Arginine is the signature residue of this site on the DUF4157 domain-containing protein from a Gemmatimonadota bacterium, recurring along its helices among scattered acidic and nonpolar side chains.

The target sequence is: MTLIGRAVDLVFGRRIEPPKHLPAEAVPEGVVLREGRLVPAIGGMLARMRGPAAAVTLRRTIVVYPGVRLTERLLAHELAHVRQWQADPLFPVRYSVETLRRGYRGNRYERQAREEETSPTHSRGPEKTL

The starting binder, an antibody Fv, is: VH: EVQLVESGPALVKPTQTLTLTCSFSGFSLSTSALDISWIRQPPGKALEWLALINLNDEDDYITYSSSLKTRLTISKDTSKSQVVLTMTNMDPVDTATYYCAREVVLDRNGLEIIDLWGRGTLVTVSS VL: QPVLTQPPSASGTPGQRVTISCSGSSSNILLGLVSWYQQVPGTAPKLLIYGNNNRPSGVPDRFSGSKSATSASLAISGLQSEDEADYYCAAEDIFSASPRVFGGGTKLTVL

The predicted pose of the binder on its target:
């Protein structure tokens, strides 16, 4: 195994397979799941949580904190962040500014991700954008 | 159908407090991140953004213009479908058309845009 | 004084292409997202362009937006008499507590 591969695992956690309790197509192609402590701990600290975040999305990689069950709701939330990263290369900067303006819960990107948790997107037809 | 209607006094004396109400109708609060903002335009001058409040969620997520934040208060009453802006210590330079506007977060990008404006209400501040 | 600078007026003849400029700074136009609004006198403003260059449903494709460095531009091709209106640019400001700044508006006359 490469030194780069070991360094990636130390920082971002080890790559994991999609959990069996999720539908086979629940994780889109090109999205990588990892399990690790460091990234969620930093995310929790930046969001002023009492502990690590359950998961953190970096581009197309979702890093899940060890022991957290990756439910359909949590996955939908993090996939919204994958789409936000894909739409805008400055997303992390805009996310940070938004958090400073409105706090973590009022952040428009977090509000949008929470909408994905409660919307049955698997049962909807194509949604018209503005 | 989807409407925003501003109401409030047309004339205010200097030092008085202005209270403006935005009445909204024709859209659901339960499924999208929706905000109401207030924007003003003095005659012949640029639009100036004032304040913003979320419509959905029980908590209030408020942002004020940094230059005016000590004079502004925004609140909502979703049972009446209203957002209220209060601006203290009015001065003749505050004469403007005041608009309420709906801001929405677009589905795929998380972009927040103004997709609907009210017609505006002119407020004149003079002795 | 408007934070974003637009020419106070513009004009063109039917069928021609007209551009309206909007000048700002690094914290708004360069790094933020630009939108454009049309206001026919006596009516509410209407969204024309968002996210620099996207058209909402119902806006003709002869309207287009672009940006380069700290400047943005609205282009109207195939100019029509109903395009006579006031046009405003706006930008998100990525480093400010005030999330939106506006231009002073451009009155477009169709000759």
């Amino acid at each position: 195994m490469t030194l780069i591969g070991r360094a990636v695992d130390l920082v971002f956690g080890r790559r994991i397979e999609p959990p069996k309790h999720l539908p086979a197509e629940a994780v889109p192609e090109g999205v990588v799941l990892r399990e690790g402590r460091l990234v969620p701990a930093i995310g929790g600290m930046l969001a002023r949580m009492r502990g690590p975040a359950a998961a953190v999305t970096l581009r197309r990689t979702i890093v899940v904190y060890p022991g957290v069950r990756l439910t359909e709701r949590l996955l939908a939330h993090e996939l919204a962040h994958v789409r936000q990263w894909q739409a805008d290369p400055l997303f992390p900067v805009r996310y940070s500014v938004e958090t400073l303006r409105r706090g973590y819960r009022g952040n428009r990107y977090e509000r949008q991700a929470r909408e994905e948790e409660t919307s049955p997107t698997h049962s909807r037809g194509p949604e018209k954008t503005l | 159908e989807v409407q925003l209607v501003e109401s409030g006094p047309a004339l205010v004396k200097p030092t008085q407090t202005l209270t403006l109400t935005c009445s909204f109708s024709g859209f659901s609060l339960s499924t999208s991140a929706l905000d109401i903002s207030w924007i003003r335009q003095p005659p012949g001058k640029a639009l100036e953004w004032l304040a913003l409040i979320n419509l959905n969620d029980e908590d209030d997520y408020i942002t004020y213009s940094s230059s005016l934040k000590t004079r502004l208060t925004i609140s909502k009453d979703t049972s009446k479908s209203q957002v209220v802006l209060t601006m203290t210590n009015m001065d003749p330079v505050d004469t403007a058309t005041y608009y309420c506007a709906r801001e929405v977060v677009l589905d795929r990008n998380g972009l927040e845009i103004i997709d609907l404006w009210g017609r505006g209400t002119l407020v004149t501040v003079s002795s | 004084q408007p934070v974003l600078t637009q020419p106070p007026s513009a004009s063109g003849t039917p069928g021609q292409r007209v551009t309206i400029s909007c000048s700002g700074s690094s914290s708004n136009i360069l790094l933020g997202l630009v939108s454009w609004y049309q206001q026919v006198p006596g009516t509410a403003p209407k969204l024309l362009i968002y996210g620099n260059n996207n058209r909402p449903s119902g806006v003709p494709d002869r309207f287009s937006g672009s940006k380069s460095a700290t400047s943005a531009s609205l282009a109207i091709s195939g100019l029509q008499s109903e395009d006579e209106a006031d046009y405003y640019c706006a930008a998100e400001d990525i480093f400010s507590a005030s999330p939106r700044v506006f231009g002073g508006g451009t009155k477009l006359t169709v000759l």

Every structure here is a model of the complex, and every binding outcome is predicted from those models rather than measured. Binder residues are marked heavy or light, and unmarked residues belong to the target. Numbering runs sequentially along each chain and follows no antibody scheme.

The first mutant, heavy A33L in CDR-H1, brings a large predicted gain. The starting design has no dependable placement on the target, whereas the leucine settles against the helical residues R111, Q112 and E115. It probably reaches the nonpolar stems of these long side chains, which alanine is too short to cover. The change is kept.

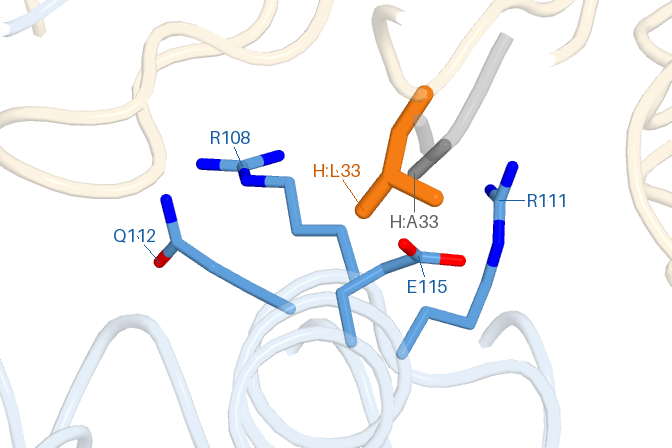
Heavy A33L is shown beside R108, R111, Q112 and E115, with the old side chain gray, the new one orange and target residues blue. Each close-up shows one of several predicted models, with close polar atoms joined by dashes; the discussion ignores those that don't recur across predictions.

Light L31Y, in CDR-L1, leaves the modelled interaction about the same and is not adopted. Both residues rest on L90 and form a backbone hydrogen bond with R94, so the ring finds no new partner.

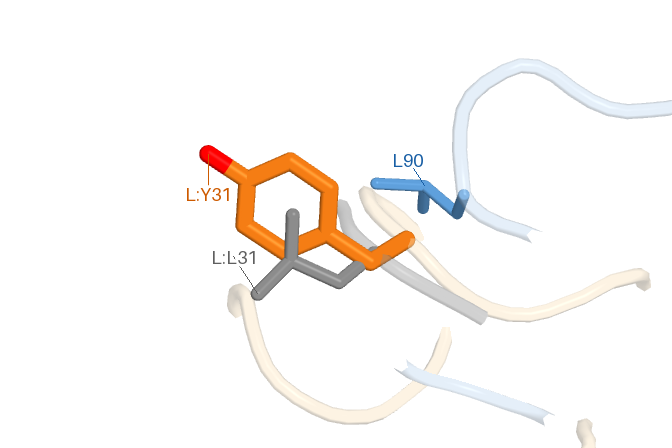
Light L31Y is shown next to L90.

Heavy L33V, D35N and N109S together underperform in silico. The valine retains R111 and Q112 but loses E115. Heavy N35 offers a hydrogen bond to R111 where the aspartate forms salt bridges with R102 and R111, while heavy position 109, in CDR-H3, only grazes the target either way. Backbone hydrogen bonds to R102 and E127 disappear, and one to R111 appears. Reduced packing and lost charge pairing are both plausible causes, but this mutant cannot separate them.

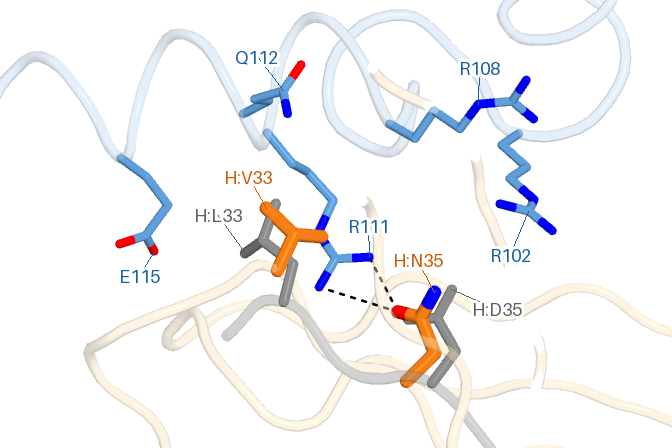
Heavy L33V and D35N are shown with R102, R108, R111, Q112 and E115.

With heavy I113L, in CDR-H3, the prediction is essentially unchanged. Either isomer lies against L130, the last residue of the target chain. Nearby, Q112 gains packing from heavy V105 and loses a backbone hydrogen bond with heavy D107. The isoleucine stays.

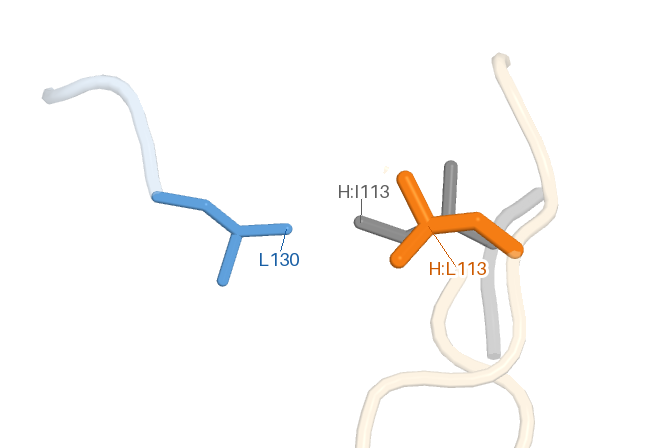
Heavy I113L is shown beside L130.

Heavy E112Q, also in CDR-H3, makes the modelled interaction stronger. The glutamate pairs with R102 and leans on R108, but it also sits near the negative charge of E98. Glutamine merely brushes the two arginines, which suggests that relief from repulsion outweighs the lost salt bridge. Heavy V105 also comes against Q112, while light L33 leaves R94. This mutant becomes the best design so far.

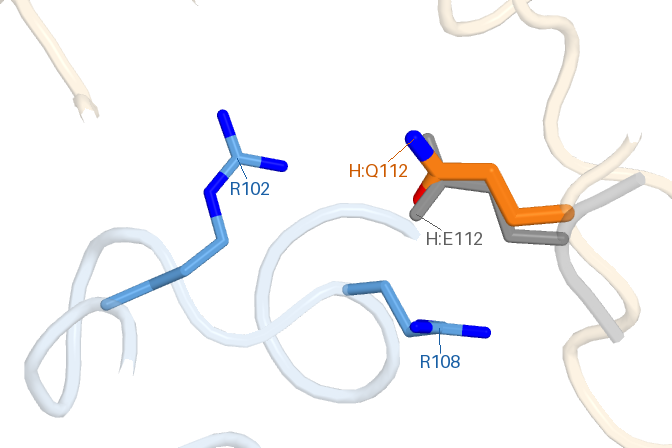
Heavy E112Q is shown with R102 and R108.

Light L31W performs on a par with that design in silico. Tryptophan preserves the L90 contact and the backbone bond to R94, and also reaches V93. The extra nonpolar contact brings no evident benefit, so leucine remains.

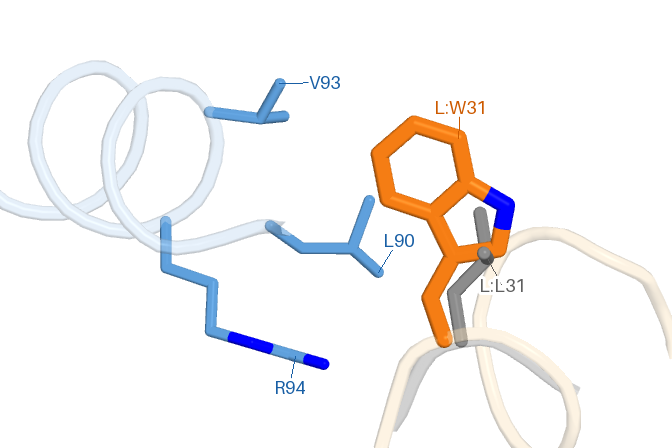
Light L31W is shown with L90, V93 and R94.

In CDR-L3, light P99Y yields neither a predicted gain nor a loss. Proline's packing against R101 gives way to a hydrogen bond from tyrosine to R108, apparently an even trade, and the proline is retained.

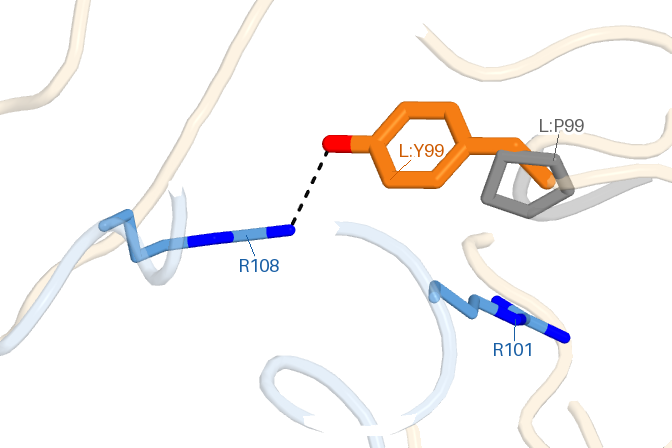
Light P99Y is shown with R101 and R108.

Combining heavy R108P, Q112Y and I113G in CDR-H3 produces a predicted loss. Proline, lacking both a charge and a backbone NH, gives up the arginine's salt bridge, backbone bond and packing with E127. The tyrosine lies against target R108, but the glycine lets go of L130. The whole binder shifts: CDR-H1 finds new contacts, yet heavy L33 leaves Q112 and E115, and heavy D35 loses its salt bridge to R111. No single change can be blamed.

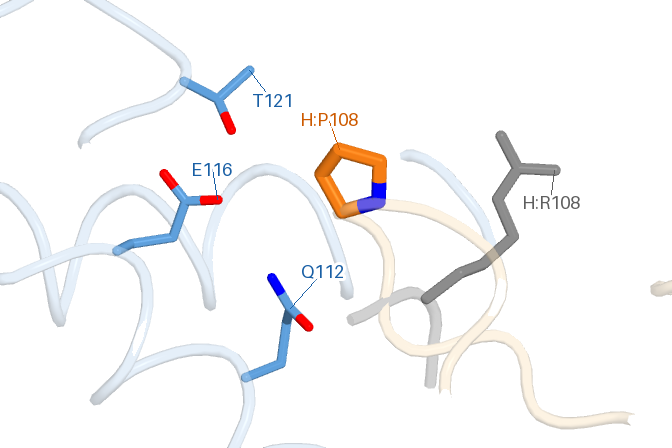
Heavy R108P is shown near target Q112, E116 and T121, with the old binder overlaid on the new pose.

With heavy L33G, D59S and R108G, the modelled interaction gets much weaker. The original residues supply packing on R111, Q112 and E115, a salt bridge from CDR-H2 to R105, and another to E127. The mutant cannot be placed reliably, perhaps because all three heavy loops lose support at once.

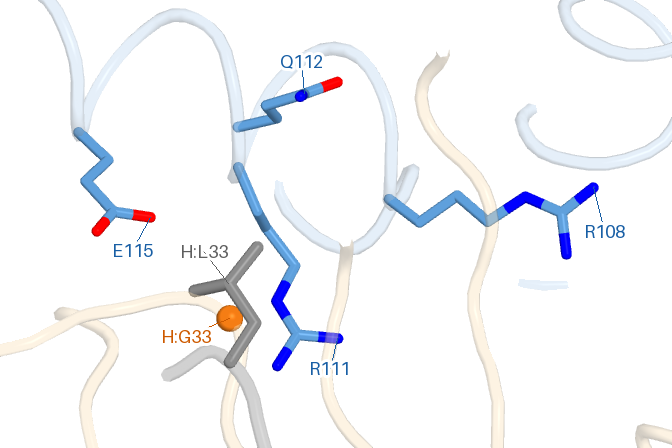
Heavy L33G is shown with target R108, R111, Q112 and E115.

The mutant carrying heavy L33D, heavy D107N and light I94L underperforms severely in silico. Beforehand, heavy L33 covers its helical patch, heavy D107 pairs with R124, and light I94 has a backbone bond to R101. Afterward, the binding position is too uncertain for contacts to be read. A charge at the leucine's packing site is one suspect, though the other changes may contribute.

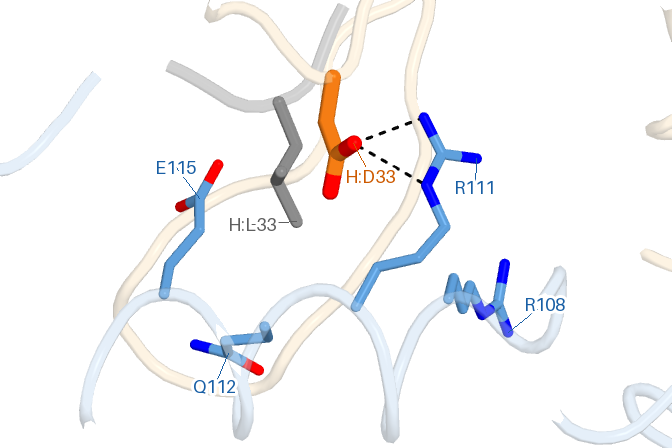
Heavy L33D is shown with R108, R111, Q112 and E115.

Heavy D115E with light D93Y and I94L weakens the modelled interaction. The longer acid still rests on L130, and light Y93 keeps the backbone bond to R101. Light L94 loses its own bond to R101 and only skims that region. Light E92 gains a salt bridge with R101 but also ends up near E98. The lost bond or this meeting of like charges could explain the decline.

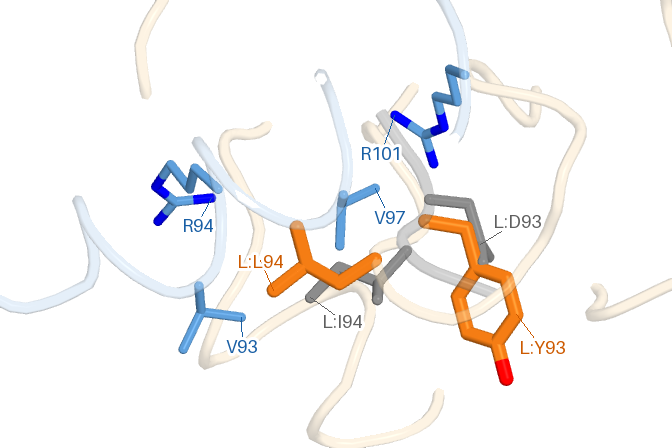
Light I94L and D93Y are shown with V93, R94, V97 and R101.

Heavy Q112D gives a predicted loss. Aspartate packs against R108, which glutamine only brushes, but it forms no salt bridge, and heavy V105 loses contact with target Q112. Both acids tried here now trail glutamine, suggesting that negative charge suits this spot poorly, although only glutamate is seen close to E98.

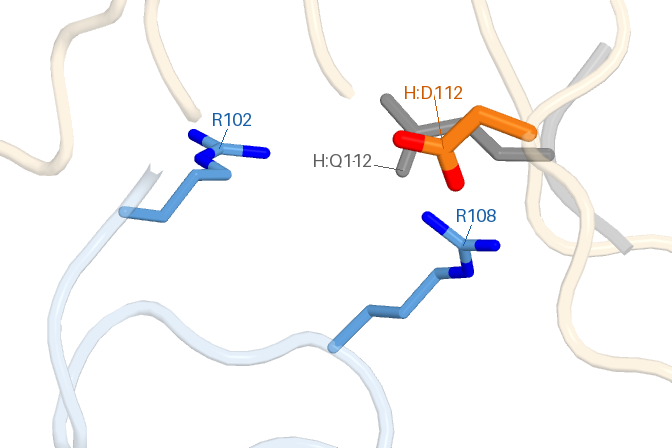
Heavy Q112D is shown with R102 and R108.

For heavy L111M, in CDR-H3, predicted binding holds about level. Both side chains make only glancing contact with R108, so little seems to be at stake, and the change is dropped.

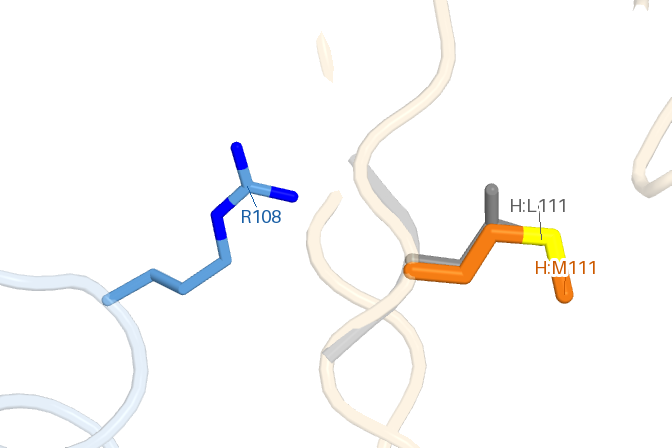
Heavy L111M is shown beside R108.

Heavy V105L with light G32A and F95L outperforms the best design so far in silico. In CDR-H3, the longer leucine keeps valine's contact with Q112 and extends to R108. Light A32 loses glycine's faint touch on R94, and light L95 stays as marginal to R101 as the phenylalanine. Elsewhere, heavy Y61 gains packing on R102, while heavy D107 loses its salt bridge with R124. Added packing against arginines is a plausible explanation, but no change is tested alone. All three are carried forward.

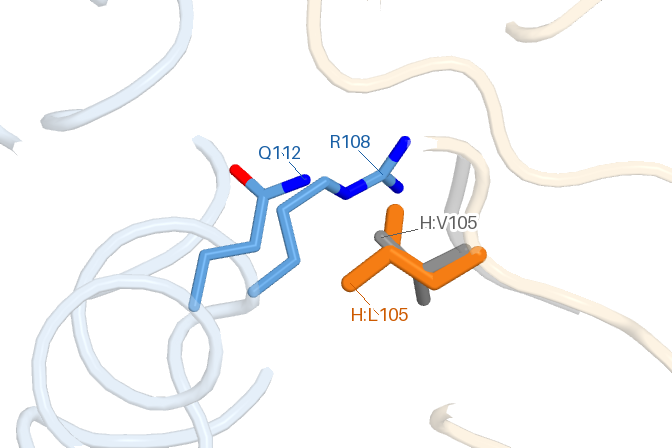
Heavy V105L is shown with target R108 and Q112.

On this new background, light L31Y makes no appreciable difference to the prediction. The backbone bond to R94 persists while side-chain packing moves from L90 to R94, apparently an equivalent arrangement. Leucine is kept.

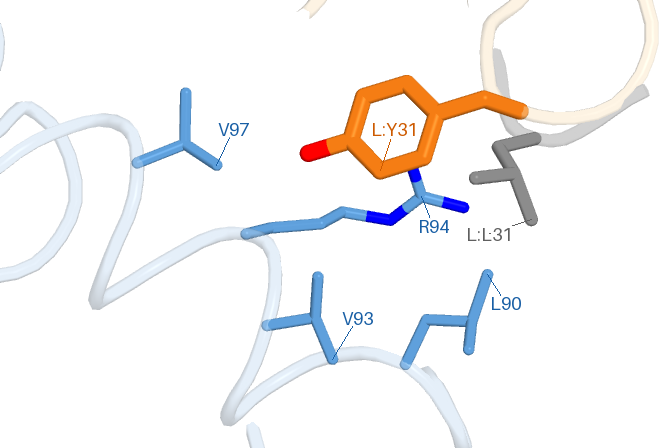
Light L31Y is shown with L90, V93, R94 and V97.

Heavy L33D, now on its own, causes a large predicted loss. Aspartate abandons the leucine's packing on R111 and Q112 for a salt bridge with K128. The effect spreads: heavy Y61 loses its packing on R102, and light Y50 and light S57 lose hydrogen bonds to the backbone of L130. The leucine therefore seems to help seat both chains, a role the new charge pair cannot fill.

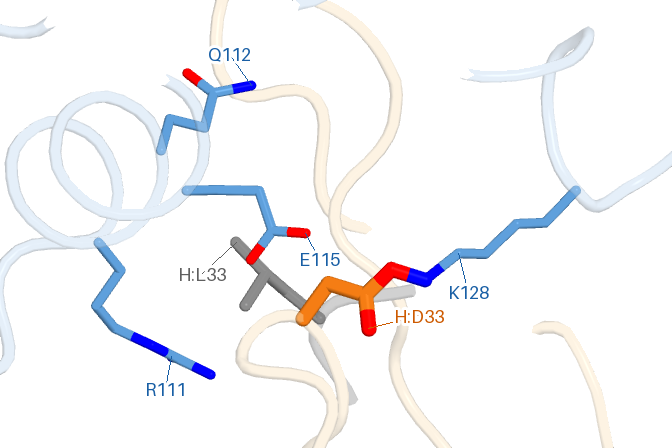
Heavy L33D is shown with R111, Q112, E115 and K128.

The best design overall carries heavy A33L, V105L and E112Q with light G32A and F95L. It far outperforms the start in silico, although confidence in its modelled interface is only moderate.

Its sequence is: VH: EVQLVESGPALVKPTQTLTLTCSFSGFSLSTSLLDISWIRQPPGKALEWLALINLNDEDDYITYSSSLKTRLTISKDTSKSQVVLTMTNMDPVDTATYYCAREVLLDRNGLQIIDLWGRGTLVTVSS VL: QPVLTQPPSASGTPGQRVTISCSGSSSNILLALVSWYQQVPGTAPKLLIYGNNNRPSGVPDRFSGSKSATSASLAISGLQSEDEADYYCAAEDILSASPRVFGGGTKLTVL

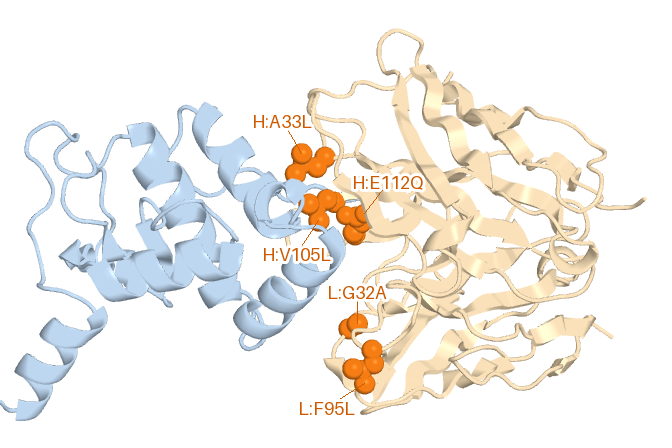
The whole final complex is shown with the target pale blue, the binder pale orange and side chains that differ from the start as orange spheres.

The predictions favor a binder that treats this arginine-rich site as a packing surface as well as a charged one. The clearest preference is for leucine at heavy 33, against R111 and Q112. Heavy L105 adds aliphatic packing on R108 and Q112, and the aromatic heavy Y61 spans R102, R105, G106 and R111. Acids meet the arginines at particular places: heavy D35 with R102 and R111, heavy D57 with R114, heavy D59 with R105, and light E92 with R108, though none is tested in isolation.

L130 is held by heavy I113 and heavy D115 together with light Y50, light P56 and light S57, while CDR-L3 forms backbone bonds to R101. Light 31 accepts leucine or a large aromatic about equally, and conservative nonpolar swaps at heavy 111 and 113 matter little. Heavy 112, near E98, does better in the models with neutral glutamine than with either acid. The predictions also argue against a tiny or acidic residue at heavy 33, and against combined changes that strip away several established contacts at once.